The binder covered a largely helical surface of a DUF3263 domain-containing protein from Gordonia, where small nonpolar residues gave way to several arginines and an exposed tryptophan. All structures and outcomes here were computed, and none was measured.

Target sequence: MTVHQLRPNNERRNLPADNQTTPLDFLAQWYRHGGGSDQEIFETFGITSREYFSHILETLDDEHSDFSVATVAAIRSVARRRLWLAS

Starting binder, 90 residues: SDIDELKEQFLALYDAMMQYEDLDPETKKKKIKIYKKELKKIKKAIKKYKAEADESEEEAFEFFELALKDFEEYVDALEKELEEEEKKKQ

Predicted starting complex, target first:
């Protein structure tokens, strides 16, 4: 009896649910859906949505030139909106 | 209040953006013009209401202005992407 069937685990680790997903990678995939629910953010990162979106804005001040200008702008706009709605 | 009405107008414009990527290029071009025109109207109204606001409203106006700035940058980026896509077809 062989256990070769355990080799392909790609199906269980889809983007964006991969535990290697950074906060920016998560939002780059979910900004069109409003950035994810408070529960999804807490389950993924262990912080509140307010903490998460504040962190996103701080990070965008400095990093992640890998994303297009439009994607960065969209991410910033979503994060600002989520903080505004929570305030 | 008047700021709440402007907030609702901006949020409706923001929600329209969520469907922008599915549009054909000619419709995208028209939408960009509409977004810019509506943003200019909202910005003018904000300056008018801010001049009449008291100190208790300052934080709300500052938050609104930051949100408008971020959204304007997004619309500008969409316009640049559309222009680059048009150049690839030439």
């Amino acid at each position: 009896m062989t256990v070769h069937q355990l080799r392909p685990n790609n199906e269980r680790r889809n983007l964006p649910a991969d535990n290697q997903t950074t906060p920016l990678d998560f939002l780059a995939q979910w900004y069109r859906h409003g950035g994810g629910s408070d529960q999804e953010i807490f389950e993924t990162f262990g912080i509140t949505s307010r903490e998460y979106f504040s962190h996103i804005l701080e990070t965008l001040d400095d990093e992640h030139s890998d994303f297009s200008v439009a994607t960065v702008a969209a991410i910033r706009s979503v994060a600002r909106r989520r903080l505004w709605l929570a305030s | 209040s008047d700021i709440d009405e402007l907030k609702e107008q901006f949020l409706a414009l923001y929600d329209a953006m969520m469907q922008y990527e599915d549009l054909d290029p000619e419709t995208k071009k028209k939408k960009i013009k509409i977004y810019k025109k509506e943003l200019k109207k909202i910005k003018k109204a904000i300056k008018k209401y801010k001049a009449e606001a008291d100190e208790s409203e300052e934080e709300a106006f500052e938050f609104f202005e930051l949100a408008l700035k971020d959204f304007e940058e997004y619309v500008d980026a969409l316009e640049k992407e559309l222009e680059e896509e048009e150049k690839k077809k030439q």

At the start, binder Lys7, Phe10, Phe63, Phe64 and Ala67 surrounded target Trp84. The binder's first helix also met target Arg81 and Arg32, while its third ran past target Arg80 and Arg76 toward Ala70. Each design below made substitutions in the incumbent, the best binder so far, and was compared with it.

With p.Tyr74Val, predicted affinity fell. Valine in the third helix still touched target Ala73 and Ala74, and binder Phe63 picked up target Arg80. A broad ring may have covered this alanine patch better than a short, branched side chain, which also favors helices less.

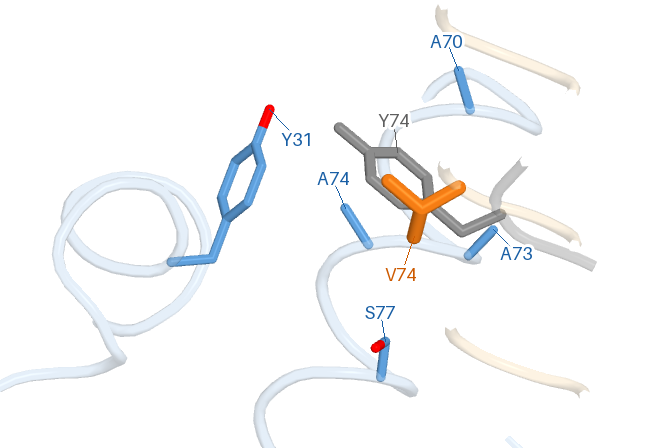
The p.Tyr74Val site near target Ala73 and Ala74, with the old side chain gray, the new one orange and target residues blue. Throughout, dashed lines are the polar contacts of just the one model drawn; the text goes by what most predictions agree on, which may be fewer bonds.

Predicted affinity dropped sharply with p.Phe64Trp. The phenylalanine had rested against target Trp84, but the variant could not be placed reliably on the target. The larger indole may have crowded the neighboring side chains.

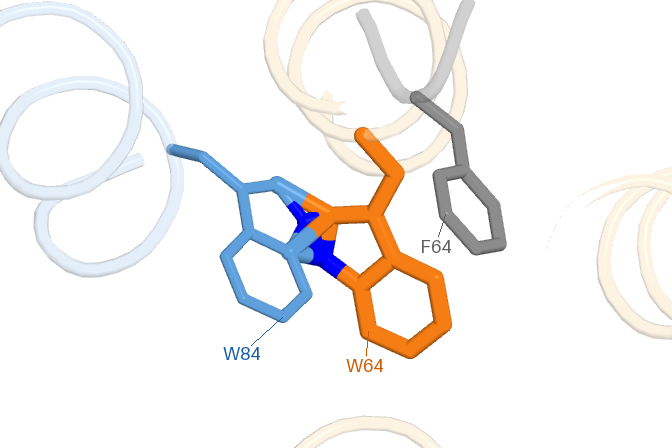
The p.Phe64Trp substitution beside target Trp84.

The substitution p.Ile3Tyr raised predicted affinity and became the incumbent. Isoleucine, near the start of the first helix, had made no consistent target contact, whereas tyrosine hydrogen-bonded to target Trp84. Its longer reach and polar tip probably extended the cluster around that ring. Binder Tyr14 also shifted from target Val78 to Ser77, and binder Asp15 lost its salt bridge to target Arg81.

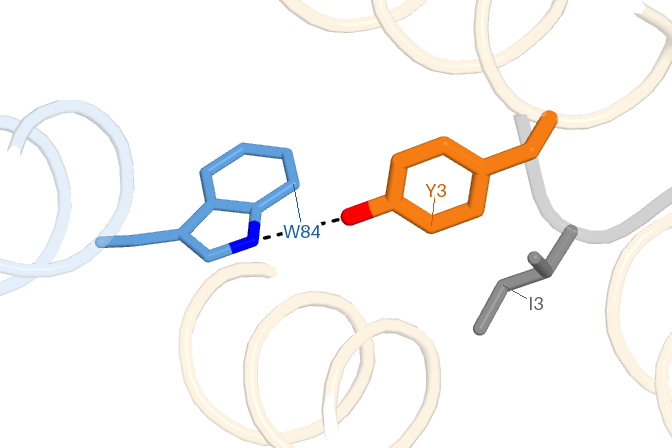
The p.Ile3Tyr substitution with target Trp84.

For p.Leu66Pro/p.Asp70Gln, predicted affinity fell steeply, and no dependable binding arrangement emerged. Leu66 had only grazed target Arg80, while Asp70 had formed a salt bridge with it and touched target Arg76 and Ser77. Proline could have disrupted the third helix, and glutamine removed the negative charge, but their effects could not be separated.

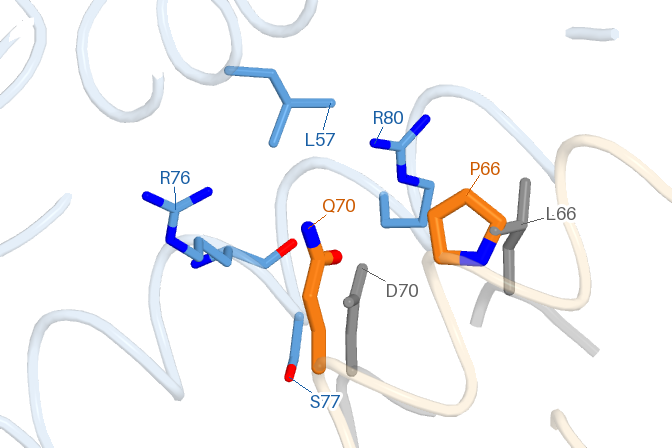
The p.Leu66Pro/p.Asp70Gln sites with target Arg76, Ser77 and Arg80.

Next, p.Lys7Ile lowered predicted affinity. Both residues lay against target Trp84, so the contacts explained little. Lysine's long, flexible chain may have followed the indole face better, and its charge could have interacted favorably with the ring.

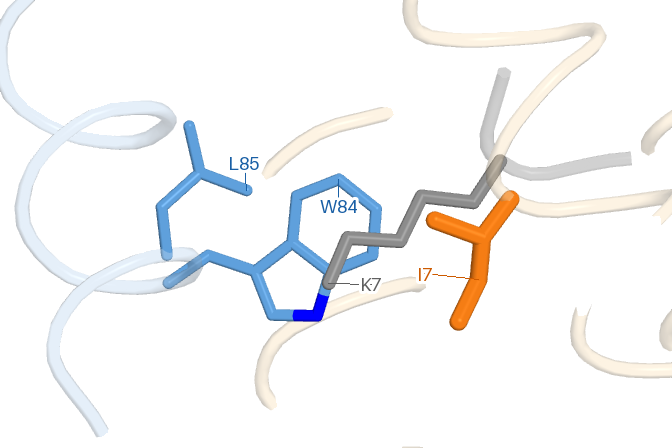
The p.Lys7Ile substitution near target Trp84 and Leu85.

Predicted affinity held about level with p.Asp70Glu, which was not kept. Glutamate preserved the salt bridge to target Arg80 and the contact with Arg76, and had a backbone hydrogen bond with target Ser77. Either acid seemed able to serve this arginine.

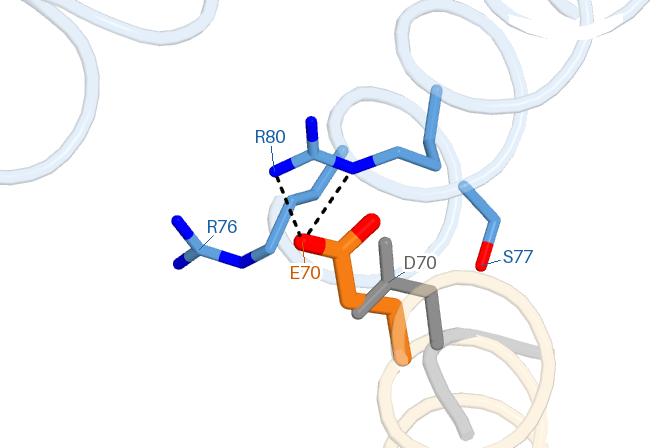
The p.Asp70Glu substitution among target Arg76, Ser77 and Arg80.

The pair p.Asp70Glu/p.Glu81Arg brought a large fall in predicted affinity, leaving the binder's placement uncertain. Binder Glu81 had only brushed target Ser68 and Ala70. Because p.Asp70Glu alone had been tolerated, the new arginine was the likely cause, perhaps through unfavorable charge near an arginine-rich surface or lost interactions within the binder's helix.

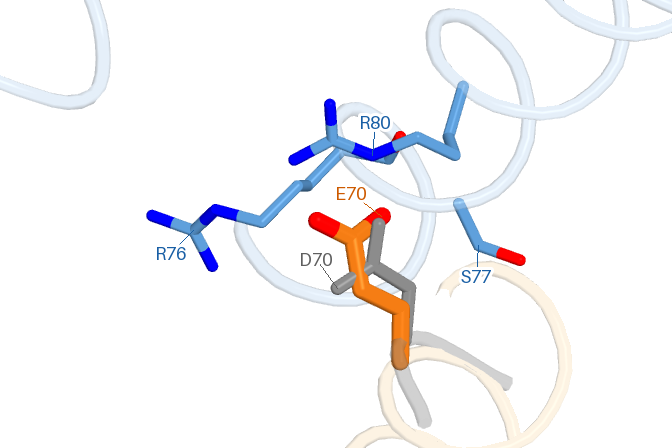
The p.Asp70Glu site of p.Asp70Glu/p.Glu81Arg, overlaid on the earlier pose with target Arg76, Ser77 and Arg80.

With p.Tyr14Glu, predicted affinity rose greatly, and this design took over as incumbent. Tyrosine in the first helix had hydrogen-bonded to target Ser77 and leaned on Arg81. Glutamate gave up Ser77 and formed a salt bridge with target Arg81. Binder Asp15 regained its own bridge to that arginine, and binder Leu11 added a backbone hydrogen bond with it. Removing the bulky ring may have let the helix settle, with the charge pairing a possible further benefit.

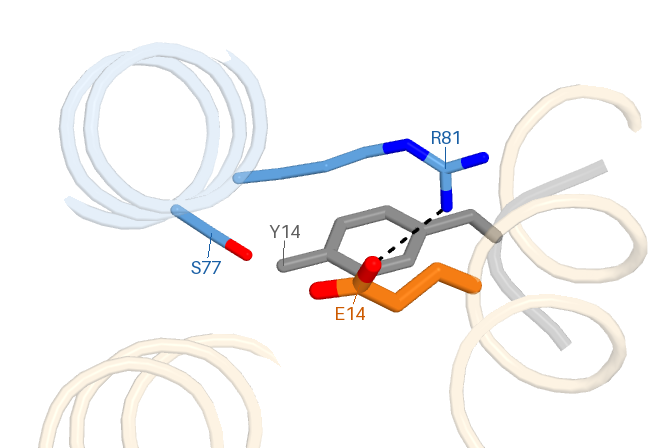
The p.Tyr14Glu substitution with target Ser77 and Arg81.

Predicted affinity fell a long way with p.Phe63Ile/p.Ala77Tyr, and the model found no convincing complex. Phe63 had touched target Trp84 and Ser87, while Ala77 had sat against target Val69 and Ala70. Losing a ring at one end of the third helix or adding bulk at the other could each have been responsible.

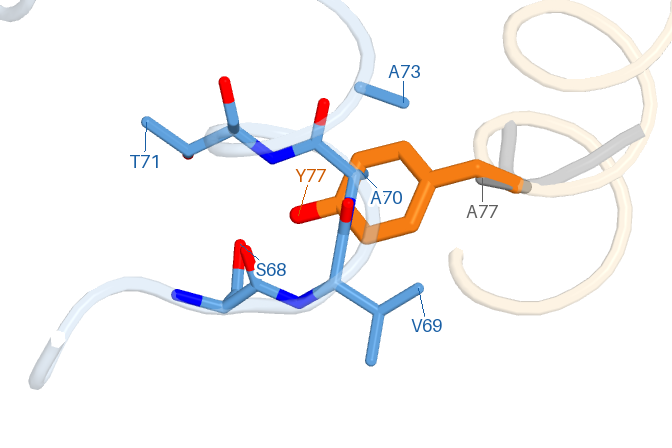
The p.Ala77Tyr site of p.Phe63Ile/p.Ala77Tyr, overlaid on the earlier pose near target Val69, Ala70 and Ala73.

The combination p.Phe10Tyr/p.Asp22Gln reduced predicted affinity. Tyrosine stayed against target Trp84, but glutamine lost the salt bridge that Asp22 had by then formed with target Arg32. Binder Met18 also lost contact with that arginine. The cost could have come from weaker anchoring at this loop, from a hydroxyl in a nonpolar cluster, or both.

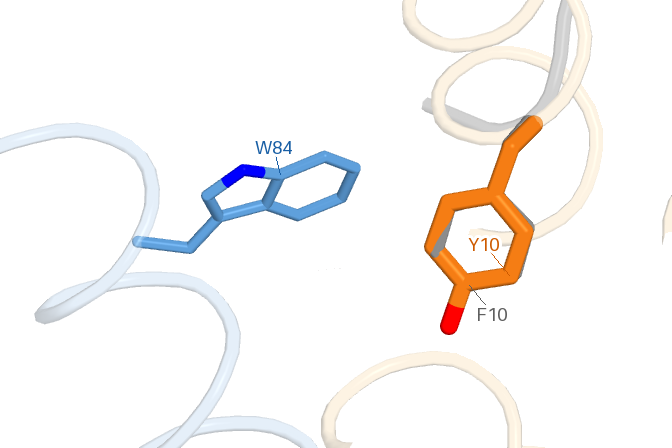
The p.Phe10Tyr site of p.Phe10Tyr/p.Asp22Gln beside target Trp84.

Predicted affinity rose with p.Glu14Ser/p.Ala67Val, making it the new incumbent. Serine replaced the salt bridge to target Arg81 with a hydrogen bond. In the third helix, alanine had touched only target Trp84, whereas valine also reached Arg80 and Arg81, plausibly filling space along their nonpolar stems. Binder Gln19 gained a hydrogen bond to the backbone of target Arg32. Neither substitution was tested alone, but the result suggested that position 14 did not require a charge.

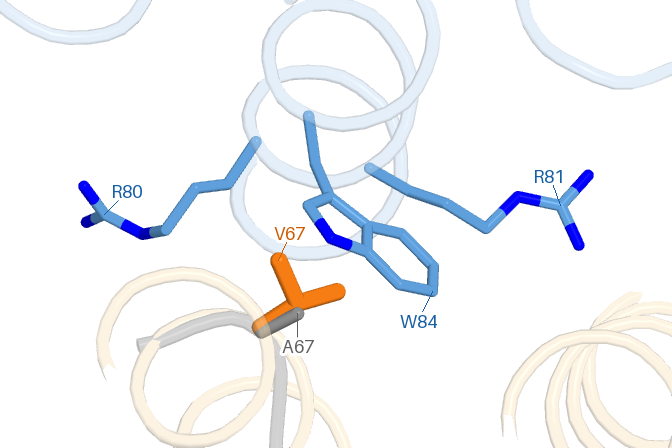
The p.Ala67Val site of p.Glu14Ser/p.Ala67Val among target Arg80, Arg81 and Trp84.

After p.Gln19Glu, predicted affinity was essentially unchanged, and the incumbent stayed. Glutamate lost the hydrogen bond to the backbone of target Arg32 and made no lasting contact in its place. That bond apparently mattered little, and a nearby acid did not guarantee a salt bridge.

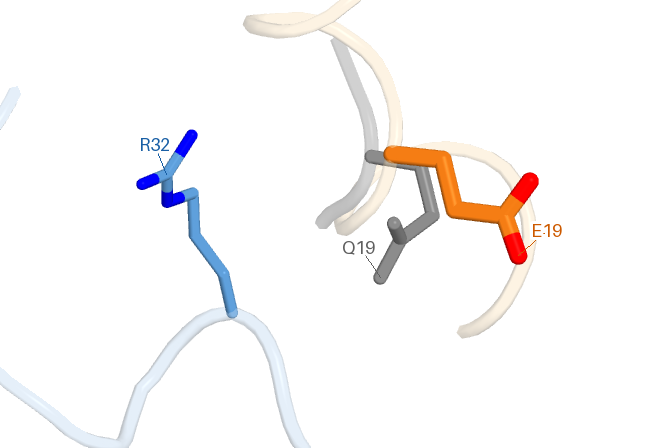
The p.Gln19Glu substitution near target Arg32.

The substitution p.Phe10Leu cut predicted affinity severely. Leucine still touched target Trp84, but binder Gln19 and Asp22 lost their bonds to target Arg32, and binder Phe63 lost target Ser87. These distant changes suggested that the flat phenyl ring had helped position the binder as a whole.

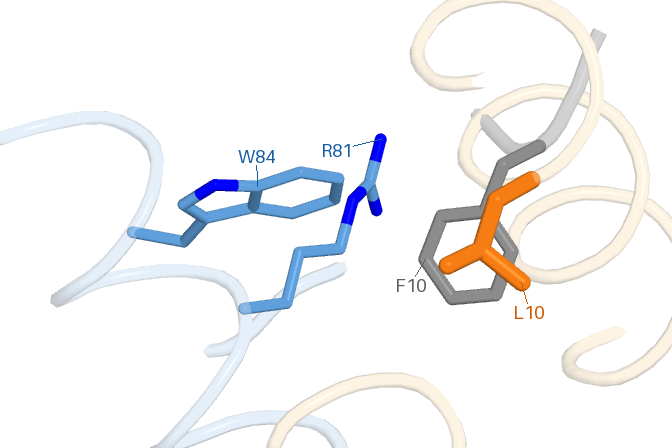
The p.Phe10Leu substitution with target Arg81 and Trp84.

With p.Tyr3Ile/p.Lys7Leu, predicted affinity fell heavily. Isoleucine touched target Trp84 without tyrosine's hydrogen bond, and leucine lost the contact that lysine had made with the same ring. Both may have contributed, since Tyr3 had earlier outperformed isoleucine and Lys7 had outperformed another branched hydrophobic residue.

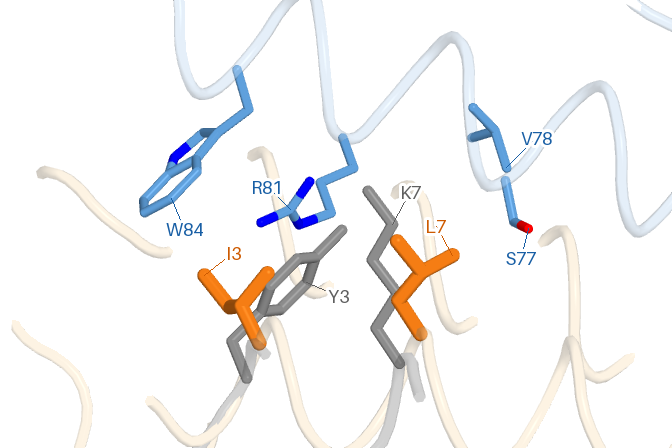
The p.Tyr3Ile/p.Lys7Leu sites near target Arg81 and Trp84, with the old binder overlaid on the new pose.

Predicted affinity barely moved with p.Phe64His, so phenylalanine was retained. Histidine kept the contact with target Trp84, suggesting that this position accepted a single ring more readily than tryptophan's fused pair. Binder Tyr3 lost its hydrogen bond while small contacts appeared elsewhere, so that bond alone was probably not essential.

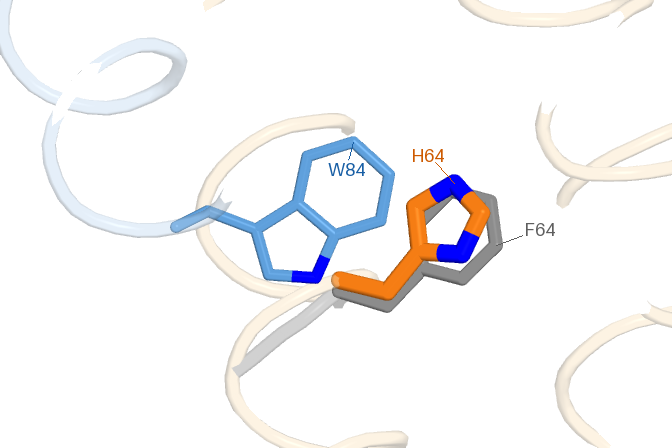
The p.Phe64His substitution beside target Trp84.

The shortening p.Glu73Asp left predicted affinity about the same and was not carried forward. In the incumbent, this third-helix glutamate only skimmed target Ala73 and Arg76, and aspartate skimmed Ala73 alone. There was apparently little to lose.

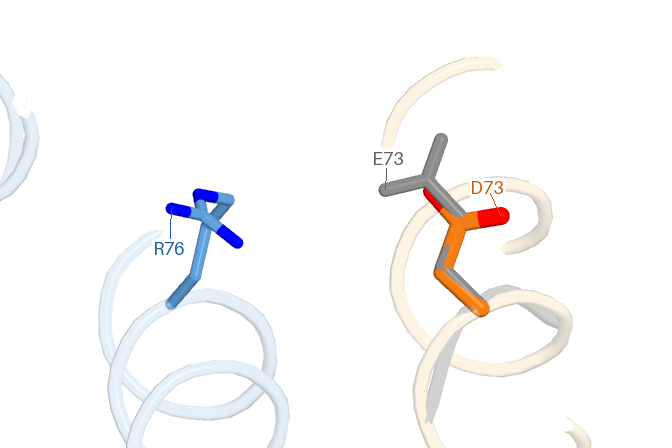
The p.Glu73Asp substitution near target Arg76.

For p.Phe10Met, predicted affinity fell sharply. Phenylalanine had lain against target Trp84, while the methionine variant yielded no trustworthy placement. Together with the leucine result, this suggested that the site needed a rigid aromatic shape as well as hydrophobicity.

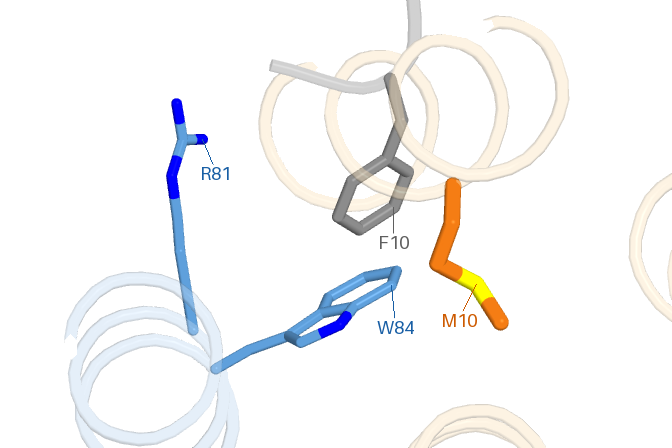
The p.Phe10Met substitution with target Arg81 and Trp84.

The best design overall carried p.Ile3Tyr/p.Tyr14Ser/p.Ala67Val relative to the start. Its predicted affinity was far higher, and its interface was modelled with confidence.

Final binder: SDYDELKEQFLALSDAMMQYEDLDPETKKKKIKIYKKELKKIKKAIKKYKAEADESEEEAFEFFELVLKDFEEYVDALEKELEEEEKKKQ

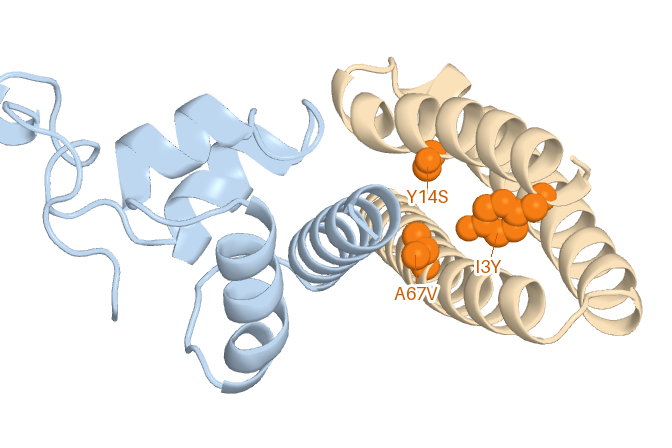
The final complex, with the target pale blue, the binder pale orange and side chains differing from the start shown as orange spheres.

Taken together, the predictions favored a closely fitted cluster around target Trp84: binder Tyr3, Lys7 and especially Phe10, with phenylalanine or histidine at 64. Phe63 and Val67 completed it, although their individual contributions were not isolated. Facing target Arg81, they favored a smaller polar residue at binder position 14, either glutamate or, alongside Val67, serine. The best model also paired binder Asp15, Asp22 and Asp70 with target Arg81, Arg32 and Arg80, respectively, and glutamate had served equally well at 70. Over the target's alanine patch, binder Tyr74 was preferred to valine.

The predictions argued against aliphatic replacements for binder Phe10, branched hydrophobic residues at 7, tryptophan at 64 and probably arginine at 81. Proline at 66 and a bulky residue at 77 were suspect, though each appeared only with another substitution. Conservative changes at binder positions 19 and 73 made little predicted difference.